User: What is the target, and where does the binder sit?

Reply: It is ubiquitin-conjugating enzyme E2 1 from flowering plants. The site spans a sheet face, its neighboring loops and the C-terminal helix. All structures and shifts in binding described here are predicted, not measured.

User: The target sequence is: MSTPARKRLMRDFKRLQQDPPAGISGAPQDNNIMLWNAVIFGPDDTPWDGGTFKLSLQFSEDYPNKPPTVRFVSRMFHPNIYADGSICLDILQNQWSPIYDVAAILTSIQSLLCDPNPNSPANSEAARMYSESKREYNRRVRDVVEQSWTAD

The starting minibinder, 89 residues long, is: SRLERYIRRSKHLLRLMAKEPFFETLLKNFVRIMKRKIRKLSIKEVEKLFEAAYKEVEEIEKESPEKAEEMFEKLKELEEFAEELKKSQ

The predicted pose of the binder on its target:
């Protein structure tokens, strides 16, 4: 029952409960500490403001030596987020470090919302809009924010 | 309008808290978000926001009475915050 990965996830959960980063919530699903639900709130005073974005995190027994698989459940429109909810983010790939915990992962994803990486396009339409028509991009983001409220 | 968006978001957050297992953390975020909205809204708009929020919690109470009790308690605290804030403005 108590593997190193599971012990680390219990510690990560305890830290997240005791000192949650602003706009970040998350917990293991019932009866499976290796599979989590999370919510990221869109940062204030940005086009993402008001958004309530659901994610899933799937851990392996190699955690924290390997990152979890993280996927948006909510529908997204962002240069670095694939249509299936997968996230193109360096710390979830080849820049992973065991020092990152669940709070750090979710905080980094929240920061990515407002700071797209032009070198990792996962959604070409979003990437093009971001670079060529910020006004149209922001309009599409606001649509996604409102969609996040209907996915109950 | 801004008020309509805030009402819709508030209703959604309340429903999310009713369904999700990480209720305590979501409740803390709800309080933080509500305080921010209260700072931006007029007294009359704040009253409408609370009216909508209380109505939603009454619906939640039908399915989750223990969570609804905590939500009511926090809404009462937020009303006290709002009254204090608007007195200083």
């Amino acid at each position: 029952m108590s593997t190193p990965a599971r012990k680390r996830l219990m510690r990560d959960f305890k830290r997240l409960q005791q000192d949650p980063p602003a706009g970040i919530s998350g917990a293991p699903q019932d009866n499976n500490i290796m599979l989590w639900n999370a919510v990221i709130f869109g940062p204030d005073d940005t086009p993402w403001d008001g958004g309530t974005f659901k994610l899933s995190l799937q851990f392996s027994e190699d955690y924290p030596n390997k990152p979890p698989t993280v996927r948006f459940v909510s529908r997204m429109f962002h240069p670095n987020i694939y249509a299936d909810g997968s996230i193109c983010l360096d710390i979830l790939q080849n820049q992973w470090s065991p020092i990152y915990d669940v709070a750090a992962i979710l905080t980094s994803i929240q920061s990515l919302l407002c700071d797209p990486n032009p070198n990792s396009p996962a959604n070409s339409e979003a990437a093009r809009m971001y670079s060529e028509s910020k006004r149209e991009y922001n309009r599409r983001v606001r649509d996604v924010v409102e969609q996040s409220w209907t996915a109950d | 309008s801004r008020l309509e968006r805030y009402i819709r978001r508030s209703k959604h957050l309340l429903r999310l808290m009713a369904k999700e297992p990480f209720f305590e953390t979501l409740l803390k975020n709800f309080v933080r978000i509500m305080k921010r909205k209260i700072r931006k809204l007029s007294i009359k708009e704040v009253e409408k926001l609370f009216e909508a929020a209380y109505k939603e919690v009454e619906e939640i109470e039908k399915e989750s009475p223990e969570k609804a009790e905590e939500m009511f308690e926090k809404l009462k605290e937020l009303e006290e915050f709002a009254e204090e804030l608007k007195k200083s403005q």

How do they meet?

Reply: Binder helix 1 lies against the target's Trp149, the following loop lays the binder's Phe22 on the sheet, and helix 2 crosses target Phe41. Each candidate is compared with the template, meaning the best design so far.

User: What does T25S do in helix 2?

Reply: It gives a better predicted binder and becomes the template. The threonine rests against target Pro20 and Ser25, whereas serine hydrogen-bonds to target Ser25 and the Ile24 backbone. Dropping the methyl may let the hydroxyl reach these partners.

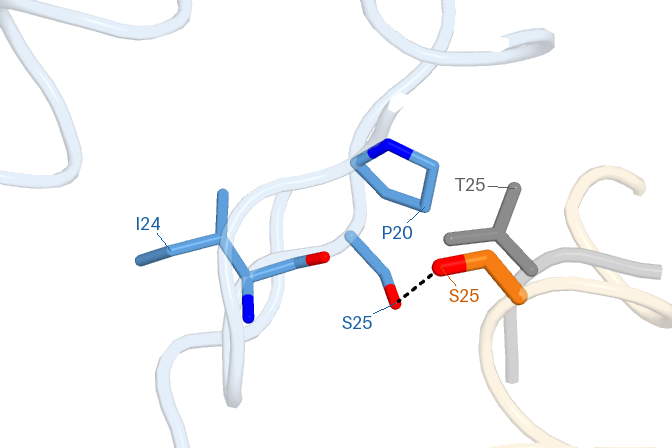
T25S, with the old side chain gray, the new one orange, and target Pro20, Ile24 and Ser25 blue. These views use one predicted model apiece and draw its polar contacts as dashes; the text goes by what most predictions agree on, which may be fewer bonds.

User: And L16S, in helix 1?

Reply: That candidate is a poorer predicted binder. Leucine only grazes target Val39, Thr52 and Lys54, yet with serine the binder cannot be placed reliably. Such light contacts don't explain the loss.

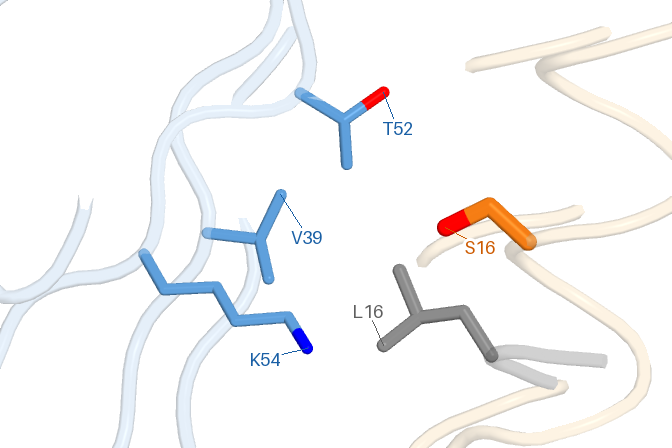
L16S near target Val39, Thr52 and Lys54.

User: How about N29Q, in helix 2?

Reply: Predicted binding is about level, so Asn29 stays. Both amides hydrogen-bond to the target's Gly23 backbone and lean on its Phe41. Glutamine adds packing against Gly23, while binder Arg36 loses a salt bridge to target Asp45.

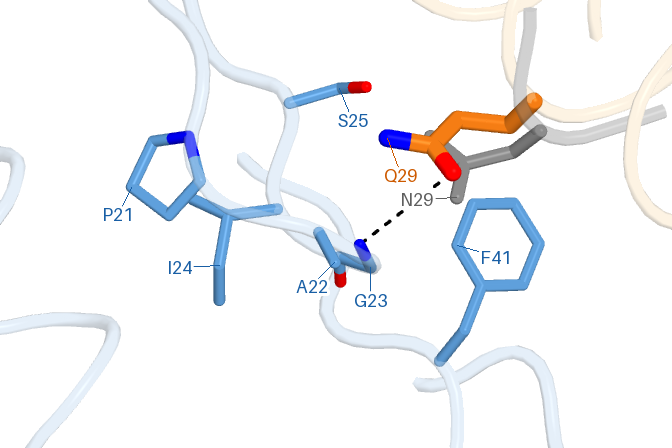
N29Q beside target Gly23 and Phe41.

User: What happens with R8E+L13A+S25N, across helices 1 and 2?

Reply: The result is a poorer predicted binder, with no dependable placement. In the template, Arg8 pairs with target Glu146 and touches Trp149, Leu13 covers target Phe41, and the binder's Ser25 supplies hydrogen bonds. Charge repulsion, lost packing or crowding could each be responsible.

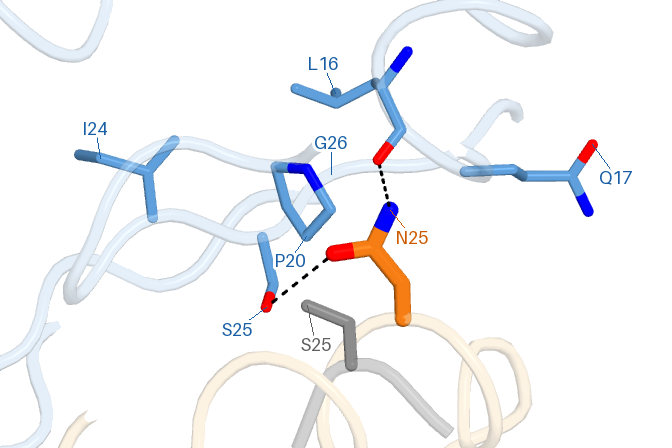
S25N among target Pro20, Ile24 and Ser25.

User: What about P21N, in the loop after helix 1?

Reply: This is a better predicted binder, and the new template. Proline just brushes target Ala27, while asparagine, which can both donate and accept hydrogen bonds, engages target Asp30 and the Pro28 backbone. Binder Glu20 also gains a salt bridge to target Lys54.

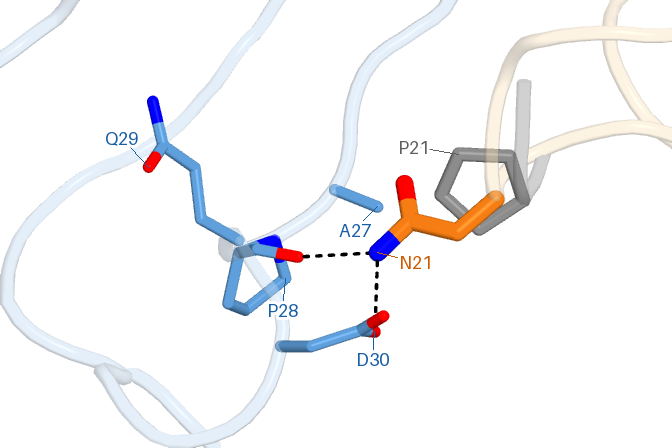
P21N beside target Ala27, Pro28 and Asp30.

User: And N21T+F22S+N29I, in that loop and helix 2?

Reply: Together they make a far poorer predicted binder. Thr21 keeps the bond to target Pro28 but not Asp30. Ser22 offers a hydrogen bond to target Ser25, where phenylalanine covers target Ser25 to Ala27 and Asn37 to Val39. Ile29 touches target Gly23 and Phe41 but lacks asparagine's hydrogen bonds. Losing the ring plausibly matters, though no change is isolated.

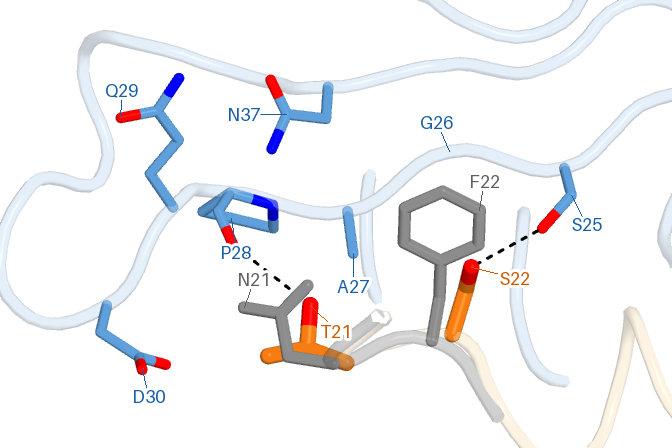
F22S and N21T near target Ser25, Pro28, Asp30 and Asn37.

User: How does N29Q fare on the current template?

Reply: Again it is a comparable predicted binder, and is not kept. Asparagine bonds to target Gly23 and Ser25, and glutamine to the target backbone at Pro21, Gly23 and Ile24. Binder Glu20 loses its bridge to target Lys54.

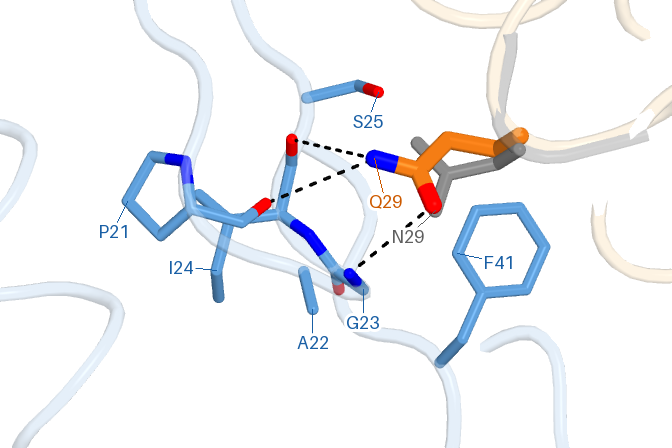
N29Q with target Pro21, Gly23, Ile24 and Phe41.

User: What does R5Y do in helix 1?

Reply: It yields a poorer predicted binder. Tyrosine lies against target Trp149 and Glu146 but cannot reproduce arginine's salt bridge to Glu146, suggesting that charge counts here. The bridge from binder Glu20 disappears too.

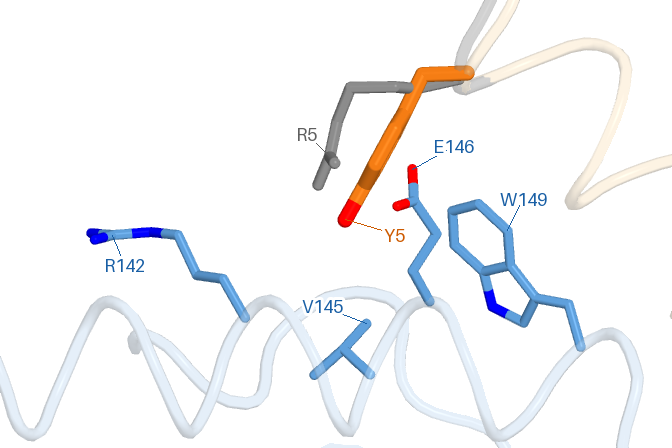
R5Y beside target Glu146 and Trp149.

User: And L16P?

Reply: Proline makes a far poorer predicted binder. Leucine touches target Lys54 in this template, but the candidate has no trustworthy pose. Lacking a backbone amide hydrogen, proline probably disrupts helix 1.

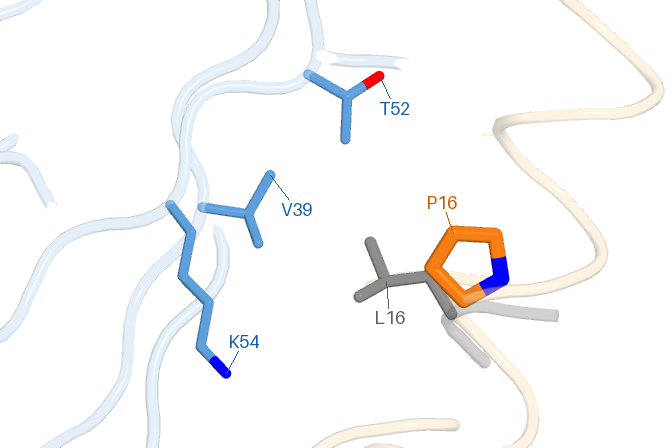
L16P near target Val39, Thr52 and Lys54.

User: What comes of E20M+R36Q+E61K?

Reply: A poorer predicted binder. In the loop, Met20 trades the bridge to target Lys54 for contact with target Asn37. In helix 2, Gln36 hydrogen-bonds to target Asp44, where arginine forms salt bridges with Asp44, Asp45 and Asp49. Position 61, in helix 3, has no lasting target contact either way. Leaving that acidic loop unpaired is a likely cost, but the changes can't be separated.

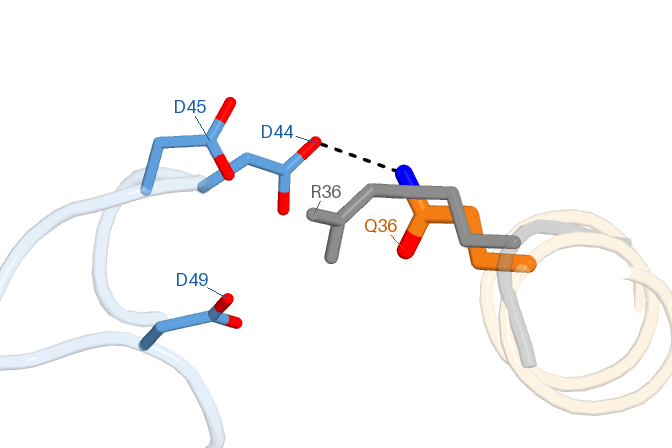
R36Q facing target Asp44, Asp45 and Asp49.

User: How about L16H?

Reply: It is a far poorer predicted binder. Leucine's packing against target Lys54 gives way to glancing contact with Val39, Thr52 and Lys54. Binder Arg5, His12 and Glu20 lose their links to target Glu146, Ser148 and Lys54, respectively, so the polar ring may unsettle helix 1.

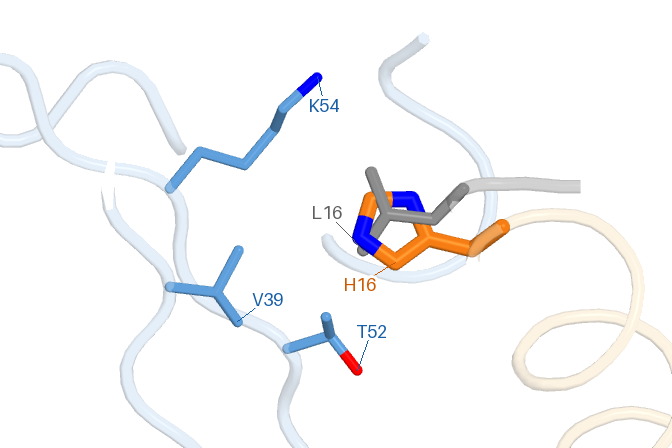
L16H near target Val39, Thr52 and Lys54.

User: And R9Q, in helix 1?

Reply: Glutamine gives a better predicted binder and is carried forward. It keeps the hydrogen bond to the target's Gly50 backbone and the packing against Gly50 and Trp149, while giving up a salt bridge to target Asp49. The contacts don't account for the gain.

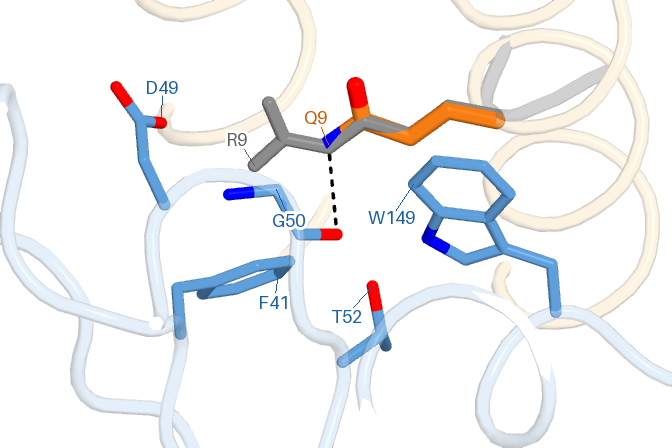
R9Q among target Asp49, Gly50 and Trp149.

User: What about L13I+K28Y+N29Q, in helices 1 and 2?

Reply: This candidate is a better predicted binder and takes over as template. Ile13, like leucine, meets target Phe41. Tyr28 settles against target Pro20, which lysine only skims, and Gln29 again bonds to the target backbone at Pro21, Gly23 and Ile24. Binder Leu16 gains contact with target Val39, and binder Arg5 with the like-charged target Arg142. Aromatic rings suit proline, and N29Q alone is neutral on earlier templates, but tyrosine's share remains uncertain.

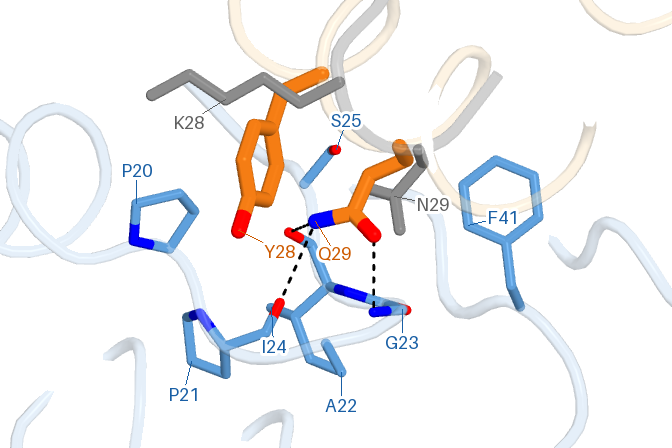
N29Q and K28Y with target Pro20, Gly23 and Phe41.

User: What does E80K do in helix 4?

Reply: Predicted binding is essentially unchanged, and the template stands. Neither side chain holds any contact with the target.

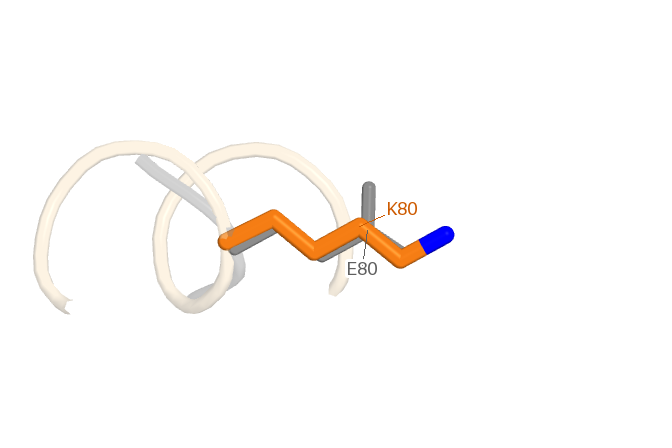
E80K, with no target residue close enough to draw.

User: And E63T, in helix 3?

Reply: It is a similar predicted binder and is not adopted. Neither residue engages the target, although binder Arg5 loses contact with target Arg142.

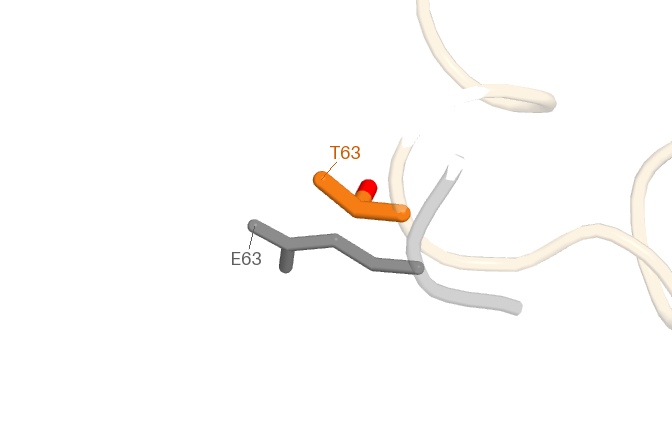
E63T, with no target residue in drawing range.

User: How about K11E, in helix 1?

Reply: Predicted binding hardly moves, so Lys11 remains. Although this helix lines the interface, neither residue makes a persistent target contact, which may be why reversing the charge is tolerated.

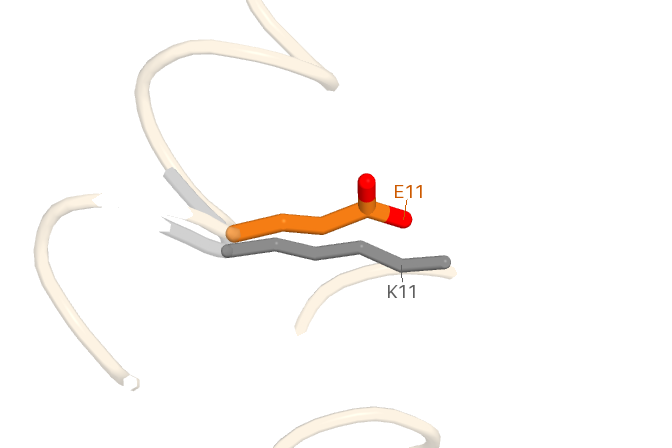
K11E, with no target residue near enough to show.

User: And R8K, in the same helix?

Reply: The candidate is about as good a predicted binder, and Arg8 stays. Lysine keeps contact with target Trp149 but drops the bridge to Glu146. Binder Arg5 stops packing against target Arg142, while binder Lys19 gains a possibly compensating hydrogen bond to the target's Asp152 backbone.

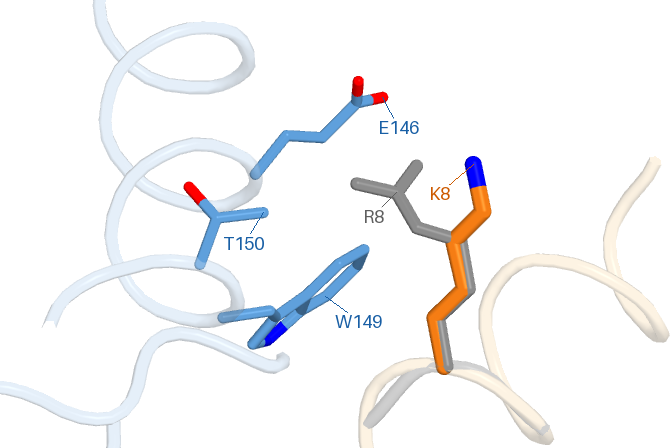
R8K beside target Glu146, Trp149 and Thr150.

User: Which design is best overall?

Reply: The one carrying R9Q+L13I+P21N+T25S+K28Y+N29Q, a far better predicted binder than the start, with a confidently modelled interface. Its sequence is: SRLERYIRQSKHILRLMAKENFFESLLYQFVRIMKRKIRKLSIKEVEKLFEAAYKEVEEIEKESPEKAEEMFEKLKELEEFAEELKKSQ

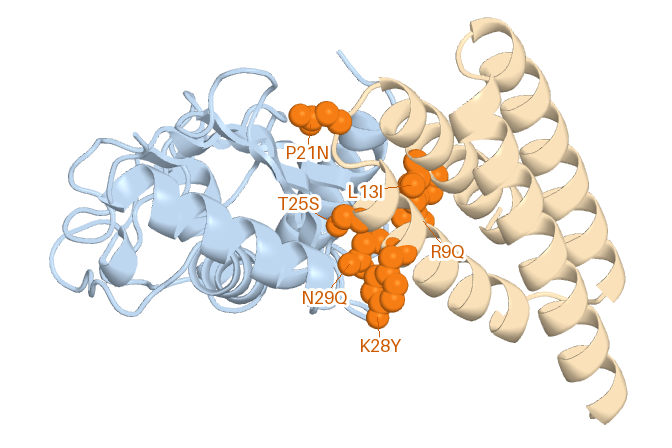
The final complex, with the target pale blue, the binder pale orange and side chains that differ from the start as orange spheres.

User: What does this target want from a binder?

Reply: The predictions favor a nonpolar center ringed by polar contacts. Binder Ile13, Leu16, Phe22, Leu26 and Ile33 cover the sheet around target Val39 and Phe41, while binder Arg5, Arg8, Gln9 and His12 surround target Trp149.

The clearest gains come from neutral hydrogen-bonding side chains that reach the target's backbone: glutamine at binder position 9, asparagine at 21 and serine at 25. Binder Ile13, Tyr28 and Gln29 are favored only as a group. Positive charge appears useful at position 5, facing target Glu146, and probably at 36, facing target Asp44 and Asp45, though the salt bridges from positions 8 and 9 seem dispensable.

The predictions disfavor tyrosine at position 5 and replacing binder Leu16 with serine or, especially, proline or histidine. Combined changes also caution against shrinking positions 13 or 22, or making position 8 acidic. The changes at positions 11, 63 and 80, off the interface, leave predicted binding about the same.